Engineer: How does a small protein grip a surface where flexible, positively charged lysines and arginines are mixed with nonpolar side chains? That is the problem at this site on a peptidoglycan binding-like domain-containing protein from Rhodobacterales.

The target sequence: MNRLRKIKWLSGVSVLLLAACQQGPPVISLPVGETEMISVQTKAPAKKVAGVCWAKDSTPALVETVTEKVLVSPAGRTTVASPDGAPTYQTVNKPAVYKTVTRPKIIKPRADFWFQVPCDDMMTRDFIGSLQRALKSRGLYRGALSGVMDAKTRKSVRWFQKRHGLNSAILSFDAARQLGLISYLQSLEK

The starting minibinder, 63 residues long: SRQQLVQQLKQQLLQMKQQGLADPDNEDDYEFDVMEFADENGDPIFTDEEWDEIDAYIKSLMQ

The predicted pose of the binder on its target:
């Protein structure tokens, strides 16, 4: 056994260890779907499809207070006697006079949007109880596991969905999948 | 303090009503301002009792 074989073996082990670290045990990651954005569209669904249900919601209007100048006295030219008493007139510019006022202005109107939802036959008491448990485990829901889509549950749904691009208290199909209430294989078939 | 945050939120909601930025028939318009009071992860910071107080206040604004 020569020293060159030992050196090659040590170099090969170092390379294999680096490759093993890159291909080693799976890193703990978030469940599939929890980092995905929720699918939303700005037009009503064109066609009814069996087993596919939709909800509509709307954004609030965005209004800002704007400041504007309102003309009170127009600009012009004024003729005045010469300041040294000369018999001639001198023309001077009279500046426009403005008043600053504030008023509300709509900068973004309400807009409707649509998204897929679990159909009503999926929204059982057991399903809603599972929803409440999933939201509770994420720190978003602190109520009882009542199986009732009450105001506290709907608020928690909005908190979850807003992080994924949907500002609505109506549970979406994508959020139900992300929360693990609908299997990943079932979500792919949709 | 947390009570100061609840009062800050109540003041924001009142200003929203006074400026005509909320539909008087739509509670959801106030929820957008409520969601500003979140931690660095975007999670809610209020307790159930604080939420109940905020919800009652929103309902009082809609009357």
């Amino acid at each position: 056994m020569n020293r060159l074989r030992k050196i090659k073996w040590l170099s090969g082990v170092s390379v294999l260890l680096l490759a093993a670290c890159q291909q080693g045990p799976p890193v703990i990651s978030l469940p599939v779907g929890e980092t995905e954005m929720i699918s939303v569209q700005t037009k009503a669904p064109a066609k009814k499809v069996a087993g596919v249900c939709w909800a509509k919601d709307s954004t609030p209007a965005l209004v800002e207070t704007v400041t504007e100048k309102v003309l009170v006295s127009p600009a012009g030219r004024t003729t005045v006697a010469s300041p040294d008493g000369a018999p001639t007139y001198q023309t001077v510019n009279k500046p426009a006079v403005y008043k600053t006022v504030t008023r509300p202005k709509i900068i973004k109107p309400r807009a409707d949007f649509w998204f897929q939802v679990p159909c009503d036959d999926m929204m059982t008491r057991d399903f809603i109880g599972s929803l409440q448990r999933a939201l509770k485990s994420r720190g978003l829901y602190r109520g009882a596991l009542s199986g009732v889509m009450d105001a506290k549950t709907r608020k928690s749904v909005r908190w979850f969905q807003k992080r994924h691009g949907l500002n609505s208290a109506i549970l979406s199909f994508d959020a139900a999948r992300q929360l693990g209430l609908i299997s990943y294989l079932q979500s792919l078939e949709k | 303090s947390r009570q100061q945050l609840v009062q800050q939120l109540k003041q924001q909601l009142l200003q929203m009503k006074q400026q005509g930025l909320a539909d008087p028939d739509n509670e959801d318009d106030y929820e957008f301002d409520v969601m500003e009071f979140a931690d660095e992860n975007g999670d809610p910071i209020f307790t159930d009792e604080e939420w109940d107080e905020i919800d009652a206040y929103i309902k009082s604004l809609m009357q």

Analyst: Everything I say about structures and binding comes from computed predictions, not measurements. Each design is compared with the template, meaning the best binder so far, which is initially the starting sequence.

Engineer: What does D33F+M35F+P44M do? Binder positions 33 and 35 are in helix 2, and 44 is in a loop.

Analyst: The starting binder has no reliable placement, so the old residues have no contacts to assign. This design scores far above it and becomes the template. Phe35 lies against the target's Lys155, Arg158 and Trp159, Met44 meets Lys155 and Trp159, and Phe33 finds no consistent partner. Covering the tryptophan and the nonpolar stems of its basic neighbours probably helps, though no single replacement can take the credit.

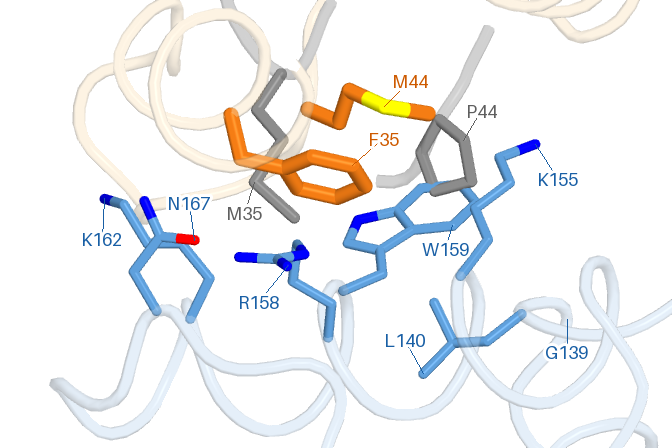
M35F and P44M near the target's Lys155, Arg158 and Trp159, with old side chains gray, new ones orange and target residues blue. Only one of the repeated predictions is pictured each time, with dashes for its possible hydrogen bonds; the text counts only contacts that most of the models share.

Engineer: And F35K, which puts lysine where that ring meets the target's Lys155, Arg158 and Trp159?

Analyst: Predicted affinity is far lower, and the binder loses any dependable position. The likely cost is twofold: a broad packing face goes, and a positive charge arrives among positive target residues.

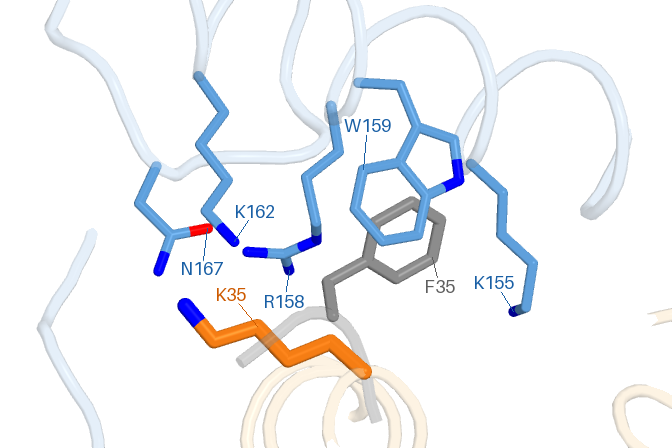
F35K beside the target's Lys155, Arg158 and Trp159.

Engineer: The binder's Met16, in helix 1, rests on the target's Pro60. What about M16S?

Analyst: It scores below the template. Ser16 keeps no regular contact, presumably being too short and polar to cover the proline. The binder's Leu21 now reaches target Ala61, and its Phe33 reaches Pro60 and Leu62, without making up the difference.

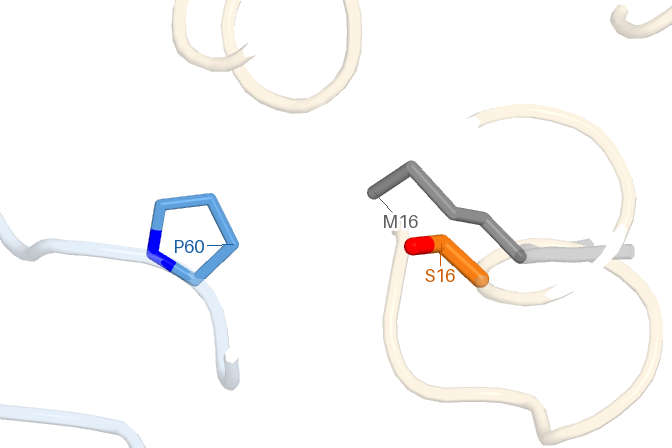
M16S near the target's Pro60.

Engineer: How does F32T fare? In binder helix 2, Phe32 sits against the target's Thr59, Pro60 and Asn167, and its backbone hydrogen-bonds to Asn167.

Analyst: It is predicted to weaken binding greatly, leaving no trustworthy binding arrangement. Threonine has the same backbone groups, so the loss probably comes from a small side chain failing to span those target residues.

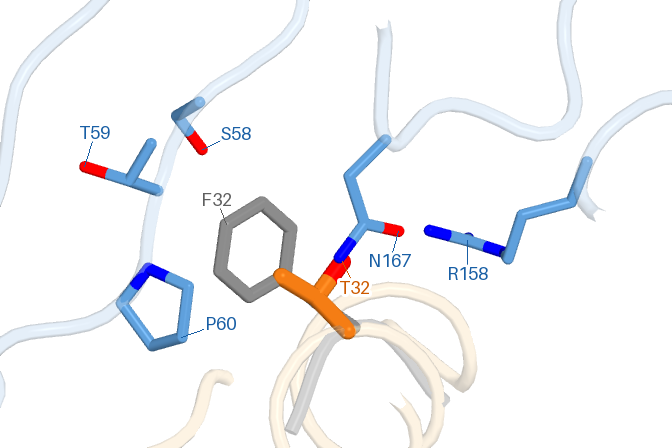
F32T, overlaid on the template's pose, near the target's Thr59, Pro60 and Asn167.

Engineer: Asp28, also in binder helix 2, forms a salt bridge with the target's Arg158 but lies near its negative Asp57. What happens with D28N?

Analyst: Predicted affinity is essentially unchanged, and the template keeps Asp28. Asn28 hydrogen-bonds to both target residues. Giving up an attraction and removing a repulsion may roughly cancel.

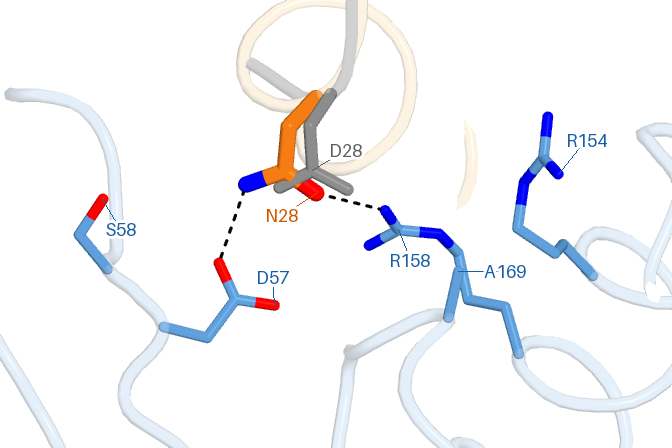
D28N by the target's Asp57 and Arg158.

Engineer: And D29G? The binder's neighbouring Asp29 leans on target Pro60 and forms a salt bridge with Arg110.

Analyst: That design scores far below the template. Gly29 only grazes Pro60, and the binder shifts, although this ends the unfavourable approach of its Asp28 to target Asp57. Losing the salt bridge and packing probably matters, and glycine may also loosen the helix.

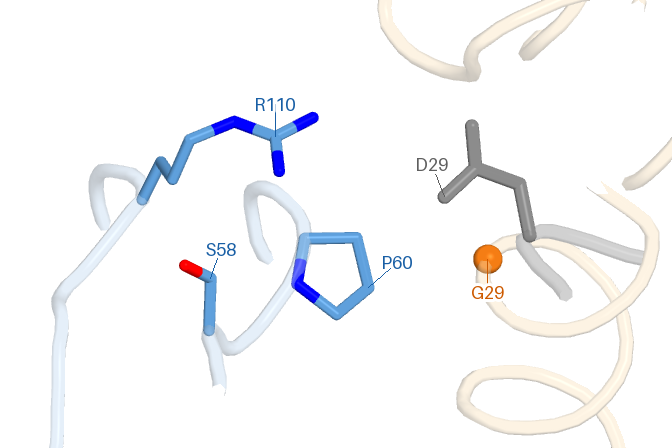
D29G near the target's Pro60 and Arg110.

Engineer: Consider F35Q+E36W+W51V. The binder's Phe35 covers the patch around target Trp159, Glu36 hydrogen-bonds to target Asn167, and Trp51, in helix 3, lies against target Lys155.

Analyst: Together they are predicted to weaken binding sharply, and no convincing complex emerges. Two aromatic contacts go while a bulky ring displaces a hydrogen-bonding group. Any of these could contribute.

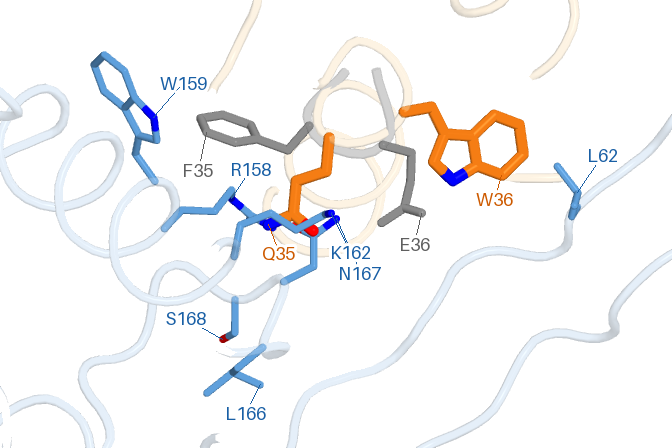
F35Q and E36W, overlaid on the template's pose, near the target's Arg158, Trp159 and Asn167.

Engineer: Arginine has a flat end that can stack on rings. How does F35R do in the phenylalanine's place against the target's Lys155, Arg158 and Trp159?

Analyst: Far below the template is where it scores, with the binder's position unresolved. As with lysine, positive charge appears to suit this basic patch poorly, whatever stacking is possible.

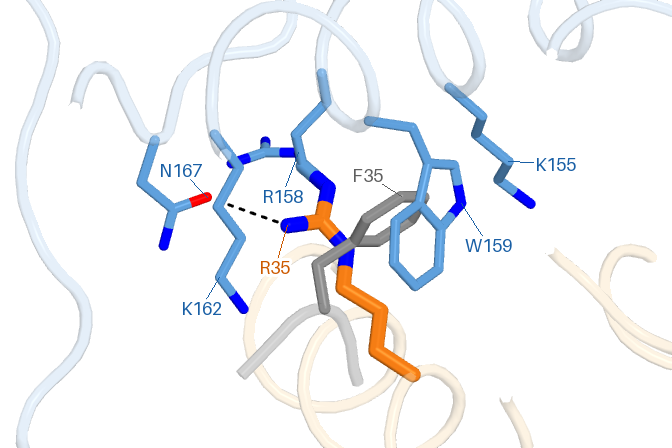
F35R beside the target's Lys155, Arg158 and Trp159.

Engineer: What about E36Q alone, at the helix 2 glutamate that hydrogen-bonds to the target's Asn167?

Analyst: Predicted affinity is higher, so Gln36 enters the template. It only brushes the target's Lys162 and Asn167, the binder shifts, and binder Asp43 loses a salt bridge to target Arg163. These contacts do not explain the gain.

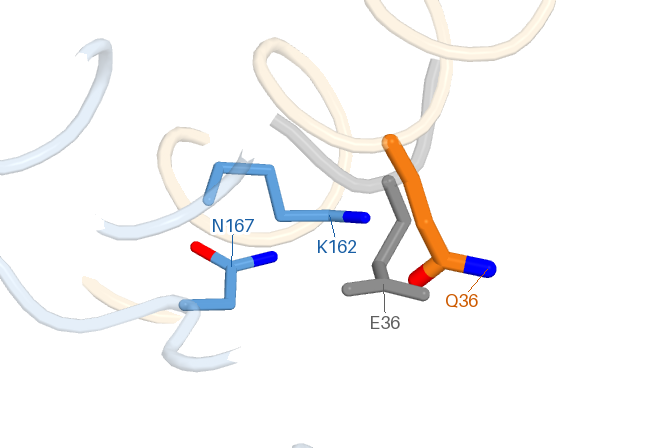
E36Q near the target's Lys162 and Asn167.

Engineer: And F35A, which trims the binder's ring on target Lys155, Arg158 and Trp159 to a methyl group?

Analyst: It is predicted to weaken binding, though less severely than lysine or arginine did in the previous template. Ala35 touches only Arg158, and the binder repositions. Its Asp43 regains target Arg163, Asp48 meets Arg142 and Trp51 meets Trp159, while Glu31 loses its salt bridge to Arg158 and Ile45 leaves Trp159. This suggests that the ring's packing matters, and that positive charge adds a further penalty.

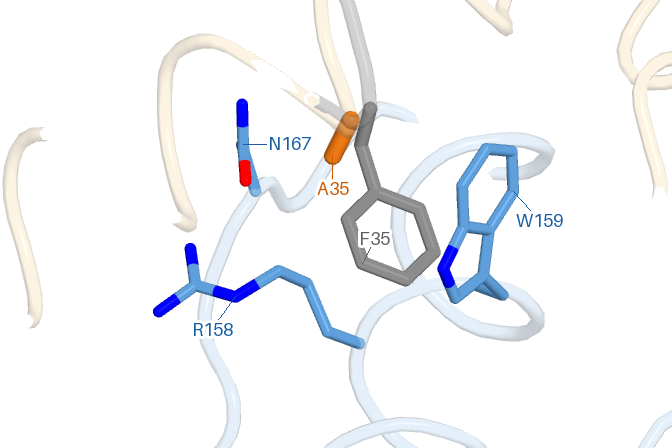
F35A near the target's Arg158 and Trp159, with the old binder overlaid on the new pose.

Engineer: Take F32D+F35M+I45K. The binder's Phe32 sits at target Thr59, Pro60 and Asn167, Phe35 at the Trp159 patch, and the loop residue Ile45 on target Leu140 and Trp159.

Analyst: The combination scores far below the template and has no credible placement. Both rings are gone, and two nonpolar contacts now involve charged side chains, but this design cannot apportion the loss.

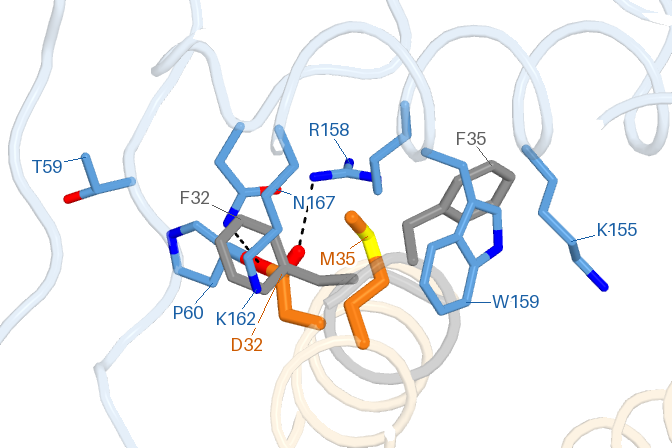
F32D and F35M near the target's Thr59, Pro60, Arg158 and Trp159.

Engineer: Then what does F32D do by itself, replacing only the ring against the target's Thr59, Pro60 and Asn167?

Analyst: Again predicted affinity is much lower, with no settled pose, so this replacement alone suffices for a large loss. Despite the target's many positive charges, this spot seems to need nonpolar coverage.

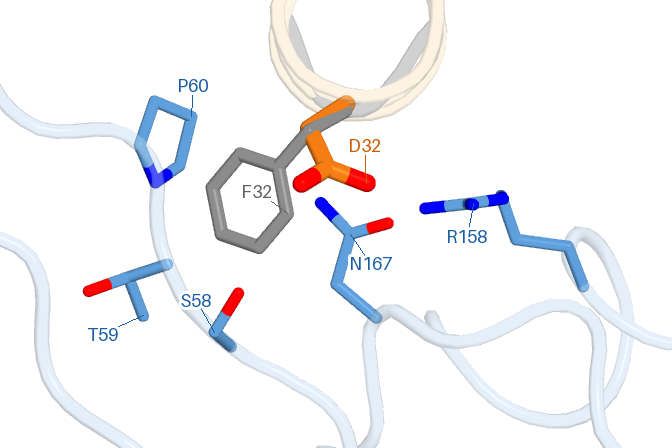
F32D, overlaid on the template's pose, near the target's Thr59, Pro60 and Asn167.

Engineer: How about G20F+F32W+D43L? In the binder's loops, Gly20 makes a backbone-to-backbone hydrogen bond with target Val63, and Asp43 rests on target Trp159. Phe32 has its usual contacts around target Pro60.

Analyst: This set is predicted to weaken binding substantially, and the binder cannot be placed with confidence. Tryptophan may be too large, or losing glycine may distort the backbone pairing. With Asp43 changed too, the cause stays open.

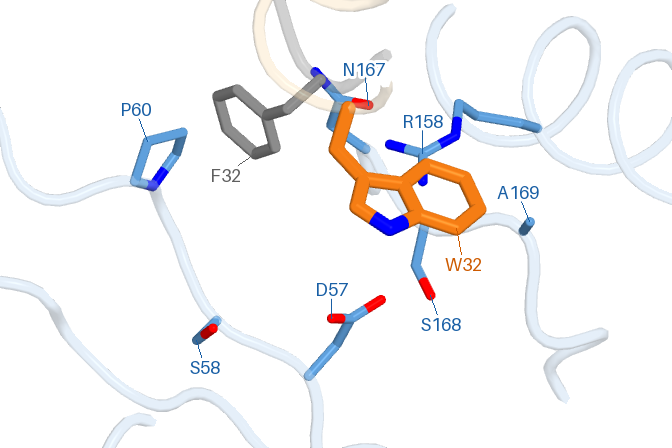
F32W, overlaid on the template's pose, near the target's Pro60, Arg158 and Asn167.

Engineer: What of D29E+T47H+E49L? The binder's Asp29 contacts target Pro60 and Arg110, Thr47 in a loop skims target Arg142, and Glu49 in helix 3 has no regular partner.

Analyst: The design scores far below the template. Glu29 keeps the Arg110 salt bridge but packs against Ser58 and Arg110 instead of Pro60, while His47 and Leu49 make no lasting contact. As the binder shifts, its Leu21 engages target Ala61 and Asp28 pairs with Arg154, but Asp39 loses Lys162 and Ile45 loses Trp159. The longer acid may push the binder out of register, though it is not tested alone.

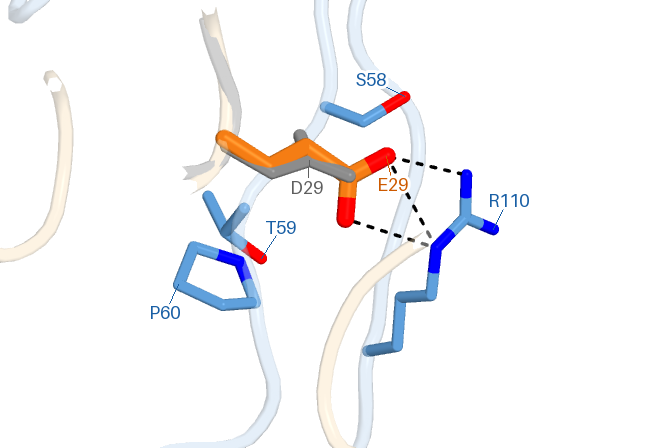
D29E near the target's Ser58, Pro60 and Arg110, with the old binder overlaid on the new pose.

Engineer: And I45M, at the binder loop residue lying on the target's Leu140 and Trp159?

Analyst: It is predicted to strengthen binding, and Met45 joins the template. The partners stay the same, so the contacts alone give no reason. Perhaps the flexible, unbranched side chain fits that nonpolar surface more closely.

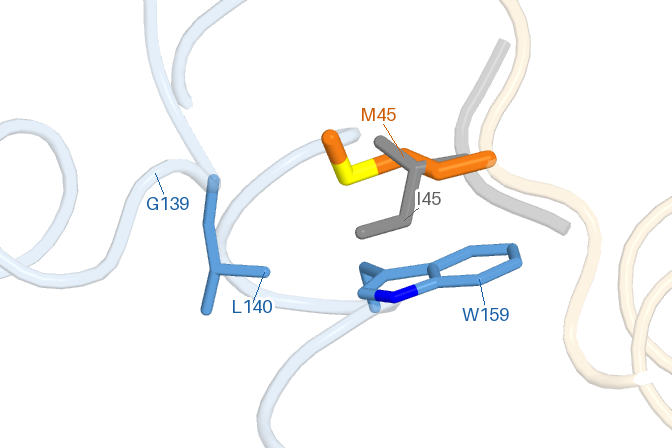
I45M against the target's Leu140 and Trp159.

Engineer: What happens with E31D+F32S+D48Q? The binder's Glu31, in helix 2, packs and forms a salt bridge with target Arg158, and Asp48, in helix 3, does likewise with Lys152. Phe32 spans target Thr59, Pro60 and Asn167.

Analyst: Predicted affinity is far lower. Asp31 still touches Arg158 but now pairs with target Lys155, Ser32 keeps only the backbone bond to Asn167, and Gln48 has no steady partner. The binder moves, and its Gly20 and Ala22 lose their backbone bonds to target Val63 and Ala61. New contacts from binder Asp28 to Arg154 and Arg158, and from Phe35 to Lys162, do not compensate. Losing the ring fits the other results at position 32, but all three replacements may contribute.

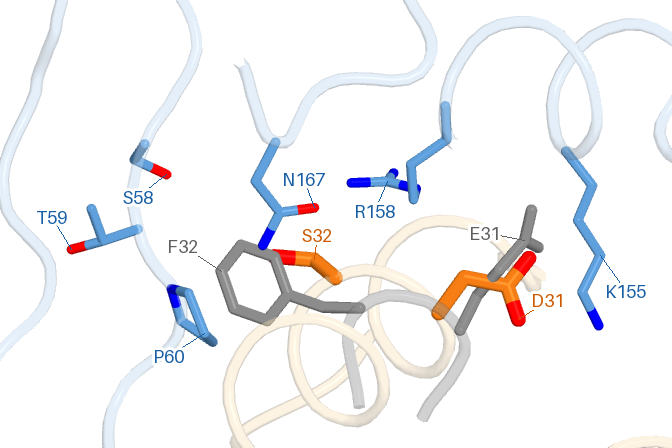
F32S and E31D near the target's Pro60, Lys155, Arg158 and Asn167.

Engineer: Which design stands best overall?

Analyst: The one carrying D33F+M35F+E36Q+P44M+I45M, which scores far above the start and has a confidently predicted interface.

Its sequence: SRQQLVQQLKQQLLQMKQQGLADPDNEDDYEFFVFQFADENGDMMFTDEEWDEIDAYIKSLMQ

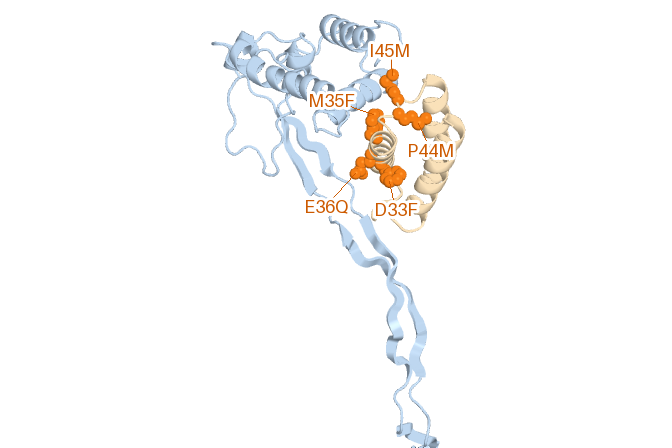
The final complex, with the target pale blue, the binder pale orange and side chains that differ from the start as orange spheres.

Engineer: So what does this target want from a binder?

Analyst: The predictions favor two phenylalanines in helix 2: Phe32 against the target's Thr59, Pro60 and Asn167, and Phe35 against its Lys155, Arg158 and Trp159. They also prefer methionine to serine at binder position 16, methionine to isoleucine at 45, and glutamine to glutamate at 36.

Around this core, binder acids meet target bases: Asp23 and Asp29 with Arg110, Glu31 with Arg158, Asp39 with Lys162, Asp48 with Lys152, and Asp55 with Lys155. Of these, only Asp29 is changed alone, and removing its side chain is costly. The binder's Gly20 and Ala22 add backbone bonds to the target strand at Val63 and Ala61.

The predictions disfavor positive charge or a small side chain at binder position 35, small polar or acidic residues at 32, and glycine at 29. On this basic target they favor acids where a positive partner is within reach, with the aromatic contacts left intact.